Side-chain substitutions in a nanobody designed against a Pectinatus UPF0122 protein

The target was the UPF0122 protein EDC37_107132 from Pectinatus: MLDNFLRLSMLFDFYGALLTEKQQDCLRMHLYQDLSLSEIASLMNISRQAAYDTLHRCEIILENYEMRLNAVEKNKLFRESLKKILTDVESLRENFQVEKLDNVETKIKKMLNC

The starting design was this nanobody: QWQLVESGGGLVQAGGSLRLSCTASGFTFSTYIMGWYRQTAGNEREWVALISPRGRTYYADSVKGRFTISRDNAKNTVYLQMNSLKPEDTAVYYCTAAKKGGGSYGPTQYWGQGTPVTVSS

Predicted structure:
Amino acid sequence: MLDNFLRLSMLFDFYGALLTEKQQDCLRMHLYQDLSLSEIASLMNISRQAAYDTLHRCEIILENYEMRLNAVEKNKLFRESLKKILTDVESLRENFQVEKLDNVETKIKKMLNC
Amino acid sequence: QWQLVESGGGLVQAGGSLRLSCTASGFTFSTYIMGWYRQTAGNEREWVALISPRGRTYYADSVKGRFTISRDNAKNTVYLQMNSLKPEDTAVYYCTAAKKGGGSYGPTQYWGQGTPVTVSS
């Protein structure tokens, strides 16, 4: 669905190169330029319904890639782990604790064994 | 350092209304996608509403027609007006801010601490 703009942006970042050039142009107008369906339709010289159908089809295609490849979800998990590590490192700058250093090492080793 | 501070949560009876606010600092608010997610115990965080930098709004089907998202760029604040509340809307509501990443690996996304909302029957 077009209603999750943020998720569609994430999917496009990972899988957008696999879409046709026209599909990528339509999505860039929607996601990067924040254009309405009416604005996209005018710029592409198509109906508002055709612009909607293109974006909706792109959403379906991109979601199917994610179902098979899981790149967005894996990236989200890596970023969450990196944030936890950064928090531990920032804490060590204020008050060094061997336990916190061990926690950072453990988290890094776990990510590398993924 | 960036910060997102939610307020306006609380207890309300079914059919009632609440207005959530989220005030942002430490980043250029006007260029960020702002939004609300919610989470019930034992479940994944669920998308509720988003508002683009140009003010375009997007809603989950479960809240369309009942919730309205808005932003005031002068106050660095995003709002969620919640009307006709149902017990199913009971959750912790999280403010989020996201911007299209400068790199190729997805948007930078910030989260608030959450504000609890309870809708009693």

Every structure and binding outcome here was predicted by computer, and none was measured. Residues are numbered sequentially along each chain, without an antibody numbering scheme.

The nanobody began on a mostly helical surface. Its CDR2 residues S52, R54 and R56 gathered around the target's loop residue D34, with R54 also reaching target E39. Binder I33, L50 and Y58 covered target F5, while CDR3 met target L6, M10, D13 and Y32. Each mutant was compared with its parent, the best design up to that point.

1. R56D+K100R changed an arginine resting on target D34 and S36 and a lysine resting on target Y32. The pair was predicted to impair binding and was dropped. The mutant could not be placed reliably on the target. An aspartate beside acidic D34 may have been repelled, though neither substitution was tested alone.

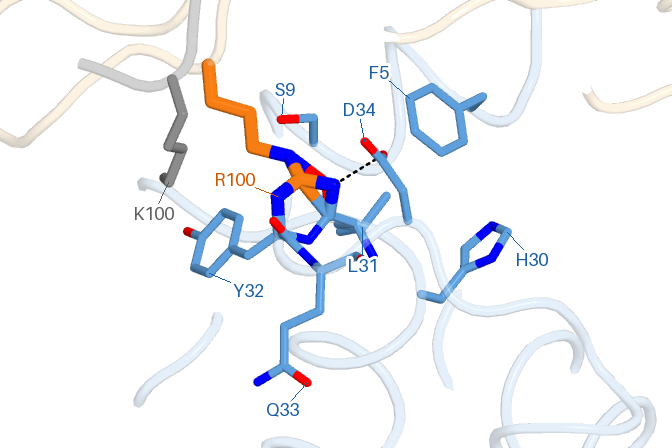
K100R near target F5, S9, L31 and Y32, with the old side chain gray, the new one orange and target residues blue. Here and below, any dashes link polar atoms that lie close in one sampled model; the text follows the consensus of the predictions, so the two can differ.

2. K100L+G101E replaced the lysine on target Y32 and a CDR3 glycine with no lasting contact. Predicted binding improved greatly, and this mutant became the parent. L100 nestled among target F5, S9, L31 and Y32, E101 grazed target D13 and Y32, and the backbones of binder G103 and Y105 gained hydrogen bonds to D13. The largely hydrophobic patch probably suited an uncharged residue at 100, but the credit belonged to the pair.

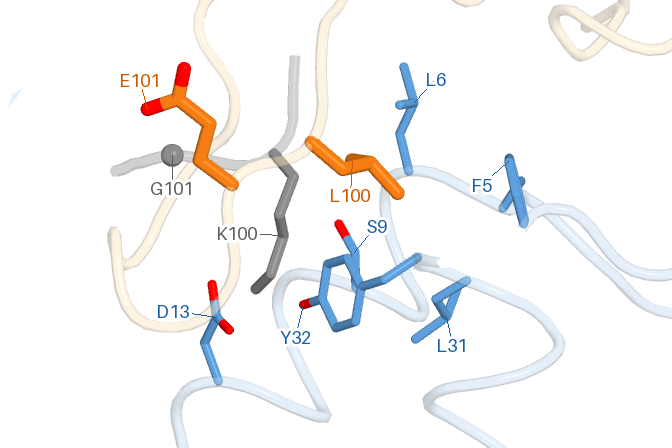
K100L+G101E beside target F5, S9, D13, L31 and Y32.

3. Y58F+L100S altered a tyrosine on target L2, F5 and H30 and the leucine in the hydrophobic patch. Predicted binding hardly moved, so the parent stayed. F58 kept F5 and H30, S100 only brushed Y32, and binder R56 gained a hydrogen bond to H30 as CDR3 lost bonds to target D13. Either the changes offset each other or leucine's packing was dispensable.

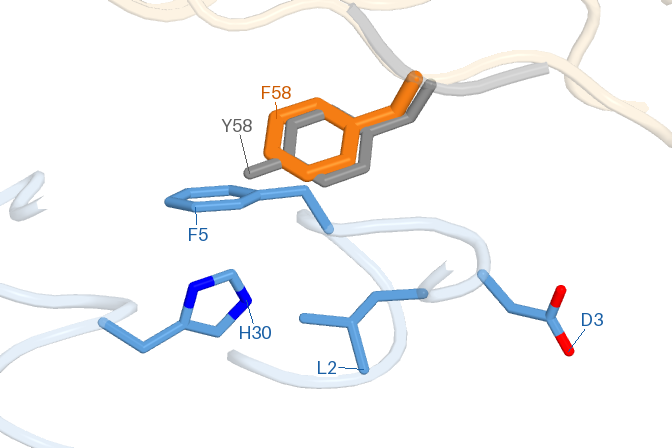
Y58F with target L2, D3, F5 and H30.

4. L100V+Y105Q shortened that leucine and replaced a CDR3 tyrosine lying against target D13 and F14. The mutant was predicted to bind about as well as the parent and was not kept. V100 still touched target S9, L31 and Y32, and Q105 hydrogen-bonded to target R79, perhaps making up for the lost aromatic packing.

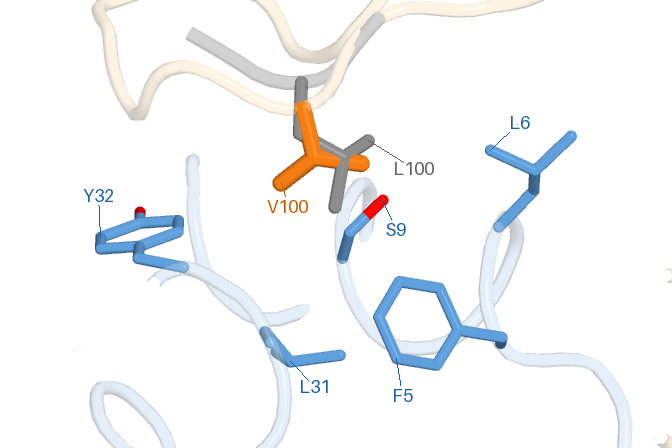
L100V among target F5, S9, L31 and Y32.

5. R54N exchanged the CDR2 arginine that held target D34 and formed a salt bridge with target E39. This single substitution was predicted to impair binding severely. N54 kept the D34 contacts and even added a hydrogen bond, but the bridge to E39 was gone. Arginine's charge and reach were probably what this acidic site needed.

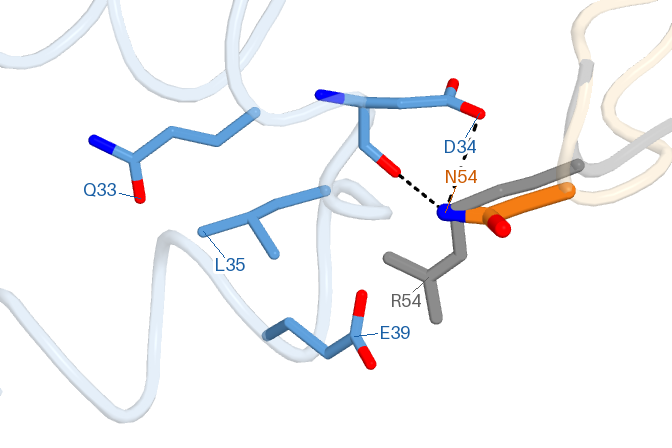
R54N facing target D34 and E39.

6. R56K+A98R changed an arginine salt-bridged to target D34 and hydrogen-bonded to that loop's backbone, plus a CDR3 alanine touching target L6. Modelled binding was sharply impaired, and no dependable arrangement emerged. Lysine may have lacked arginine's hydrogen-bonding geometry, or R98 may have crowded a hydrophobic spot.

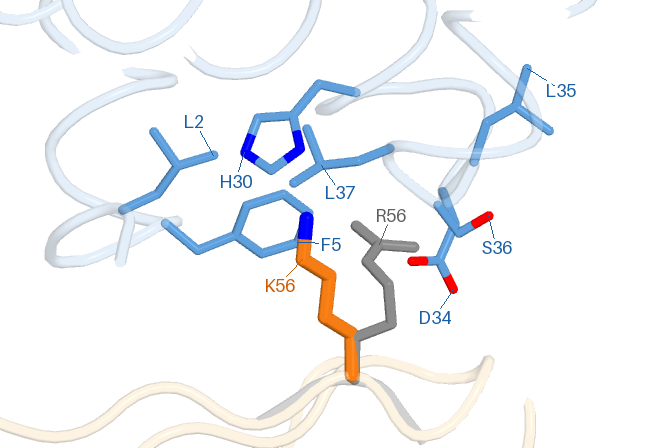
R56K near target H30, D34, L35 and S36, with the mutant laid onto the parent's pose.

7. P53Y+L100D replaced a CDR2 proline that skimmed target D34 and the leucine on target F5, S9, L31 and Y32. A large impairment of binding was predicted. The nanobody shifted, with Y53 against D34 and D100 against S9, close to target D13. Like-charge repulsion was a plausible cause, although removing proline could also have disturbed CDR2.

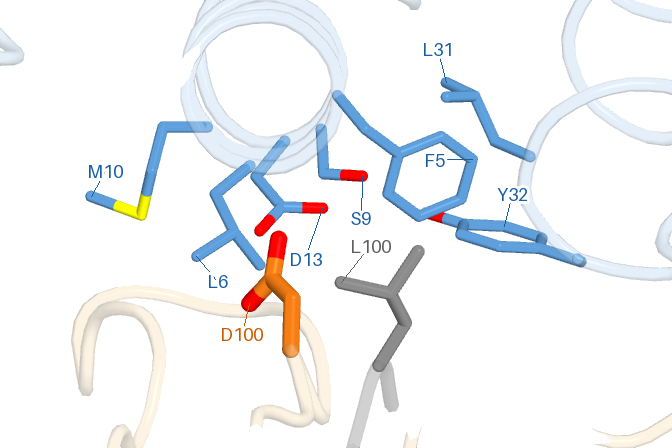
L100D with target S9, D13, L31 and Y32.

8. L100Y+S104N enlarged the same leucine and changed a serine in faint contact with target D13. Together they were predicted to impair binding. Y100 hydrogen-bonded to D13 and the backbone of target S9 but left target F5 and L31, while the N104 backbone bonded to D13. The new polar contacts may not have repaid the cost of fitting a larger ring.

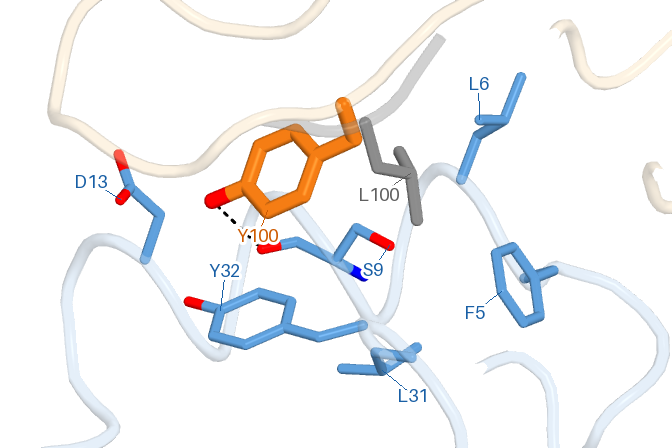
L100Y beside target F5, S9, D13 and Y32.

9. R54Y+A98F put aromatic rings in place of the arginine on target D34 and E39 and the alanine on target L6. Predicted binding was heavily impaired, with no trustworthy pose to inspect. Losing the salt bridge probably hurt, as in mutant 5, and bulk at 98 may have added to the damage.

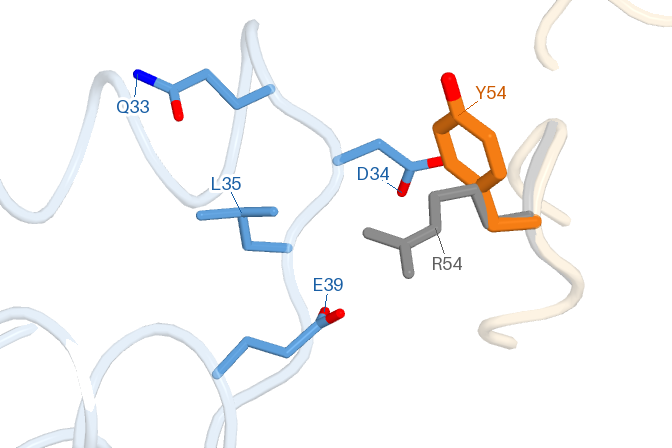
R54Y near target D34 and E39, with the mutant superimposed on the parent's pose.

10. Y58H swapped the CDR2 tyrosine on target L2, F5 and H30 for a smaller ring. It was predicted to improve binding and was carried forward. H58 touched only F5, and binder R56 gained a hydrogen bond to H30. Histidine may have given R56 room, but that bond also appeared in mutant 3, so it was an incomplete explanation.

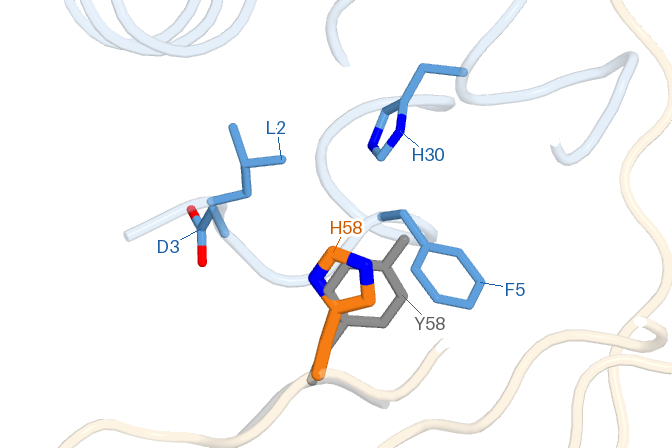
Y58H alongside target L2, D3, F5 and H30.

11. E101I+S104E altered two CDR3 residues that lightly brushed target D13, the glutamate also grazing target Y32. The combination was predicted to impair binding greatly. Neither new residue held a contact, and binder R56 lost a hydrogen bond to target H30. Direct contacts explained little, though moving a negative charge along the loop may have been unfavorable near D13.

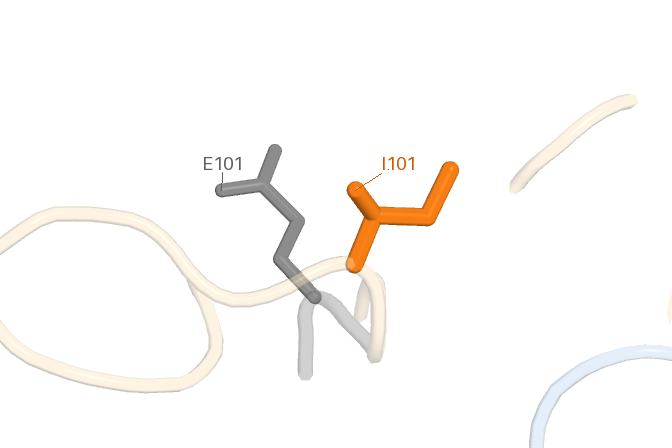
E101I, with no target residue close enough to draw.

12. R56P+G103P replaced the arginine bonded to target H30 and D34 and the glycine whose backbone bonded to target D13. Binding was strongly impaired in the prediction, and the nanobody's placement was uncertain. Proline restricts the backbone and has no amide hydrogen to donate, so either loop could have suffered.

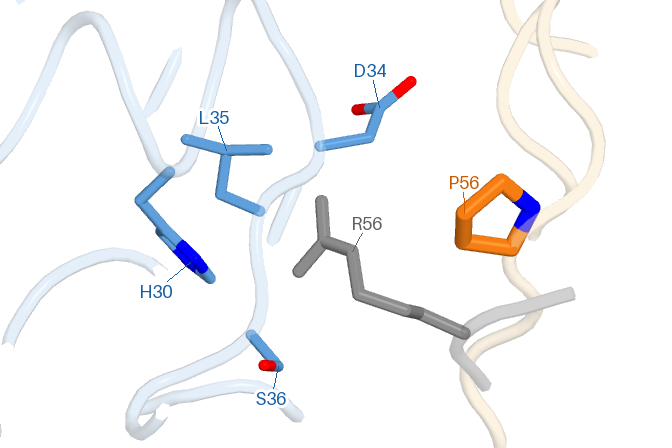
R56P by target H30, D34, L35 and S36.

13. I33W+R56K changed the CDR1 isoleucine on target F5 and L6 and the arginine on target H30, D34 and S36. These substitutions were predicted to impair binding. In a shifted pose, W33 lay against target L2 and F5, while K56 scarcely reached the D34 loop. Lysine seemed a poor stand-in for arginine, although tryptophan's bulk could have caused the shift.

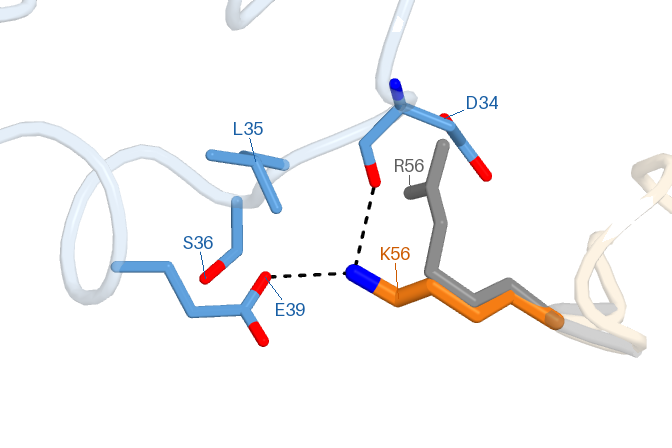
R56K near target D34, L35, S36 and E39, with the parent laid onto the new pose.

14. L50F+P107R replaced a CDR2 leucine on target N4, F5 and L6 and a CDR3 proline on target M10. Predicted binding was essentially unchanged, and the parent remained. F50 touched target L2, while R107 hydrogen-bonded to target S9 and Y32 and salt-bridged target D13. The cost of stripping water from arginine, or of losing leucine's packing, may have cancelled those gains.

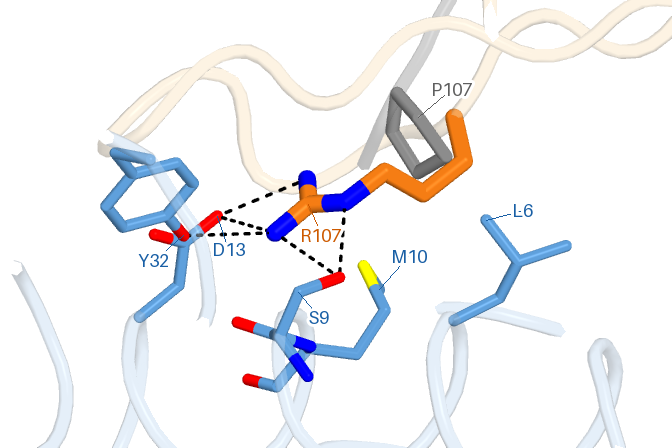
P107R among target S9, M10, D13 and Y32.

15. G103R added a long side chain to the glycine whose backbone bonded to target D13. It made little difference to predicted binding and was not adopted. The backbone bond persisted and no salt bridge formed, suggesting that the side chain pointed into solvent.

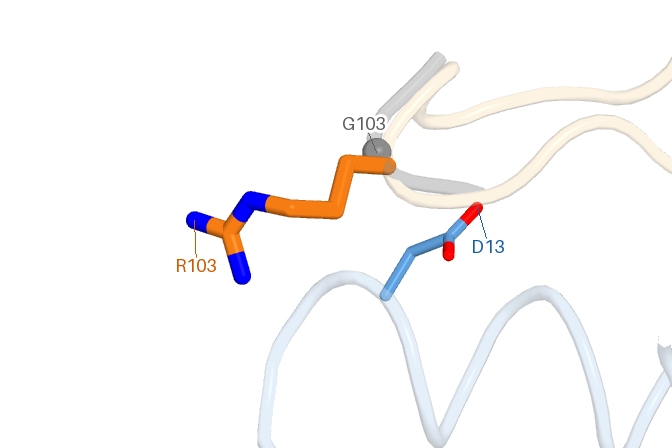
G103R next to target D13.

16. S52T+G102E changed the serine hydrogen-bonded to target D34 and a glycine that barely reached target D13 and Y32. An improvement in binding was predicted, making this the new parent. T52 kept the bond and added packing against D34. E102 lay against target F12, R28 and Y32, forming a salt bridge with R28, and framework Y37 engaged target L2 and D3. Both the snugger fit and the charge pairing could have contributed.

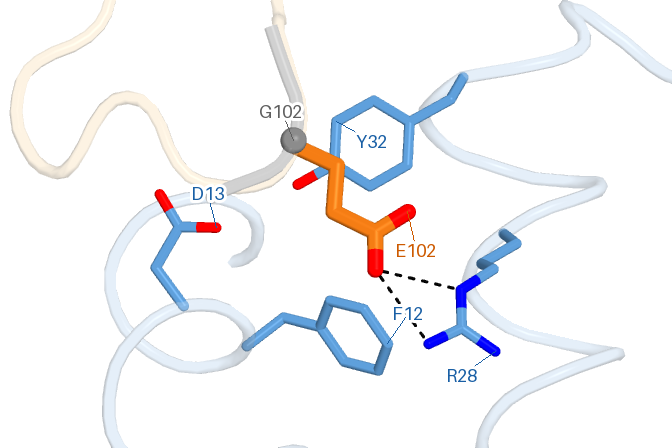
G102E with target F12, D13, R28 and Y32.

17. G103V placed a branched side chain on the glycine bonded to target D13. On its own, it was predicted to impair binding severely. The backbone bond survived, but binder Y37 lost target L2 and D3, and binder I33 moved from L2 to target F5. Since arginine had been tolerated in the previous parent, branching close to the backbone may have strained the loop.

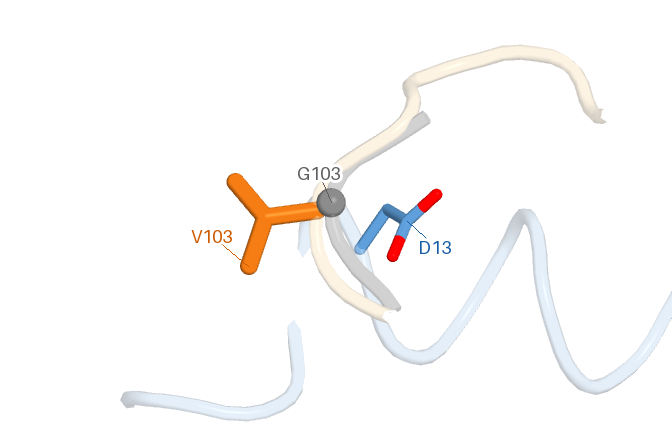
G103V beside target D13.

18. H58Y+S104R changed a histidine now resting on target M1 and a serine whose backbone bonded to target D13. Predicted binding stayed about level, and the parent was retained. Both contacts persisted, and R104 also touched target N113. With position 58 now facing M1, histidine's earlier advantage may have faded, unless R104 masked its loss.

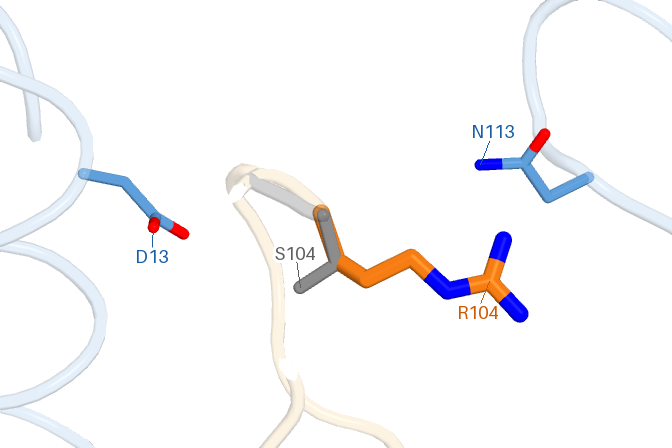
S104R with target D13 and N113.

The best design was mutant 16, which carried S52T+Y58H+K100L+G101E+G102E and was predicted to bind far better than the start, with a confidently modelled interface: QWQLVESGGGLVQAGGSLRLSCTASGFTFSTYIMGWYRQTAGNEREWVALITPRGRTHYADSVKGRFTISRDNAKNTVYLQMNSLKPEDTAVYYCTAAKLEEGSYGPTQYWGQGTPVTVSS

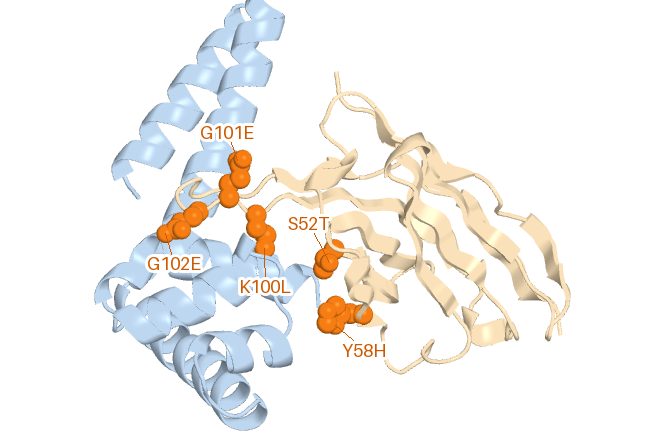
The whole final complex, with the target pale blue, the binder pale orange and side chains that differ from the start as orange spheres.

Overall, the predictions favored a positively charged CDR2 against the target's acidic D34 and E39. Arginine at binder position 54 had the clearest support. Every mutant lacking R56 also fared worse, though each carried a second substitution. A small hydroxyl side chain at 52 completed the grip on D34, and histidine at 58 helped in one parent. Binder I33, Y37, W47, L50 and A98 covered the target's N-terminal residues.

In CDR3, the predictions favored a compact, uncharged residue such as leucine at 100, facing target F5, L31 and Y32. They also favored glutamates at 101 and 102, the latter meeting target R28, although each arrived as half of a pair. Binder residues 103 to 105 held target D13 through their backbones, with glycine a safe choice at 103. The clearest things to avoid were losing the charge at 54 and placing valine at 103. Paired substitutions also cautioned against bulk at 33 or 98, aspartate or tyrosine at 100, glutamate at 104, and proline at 56 or 103.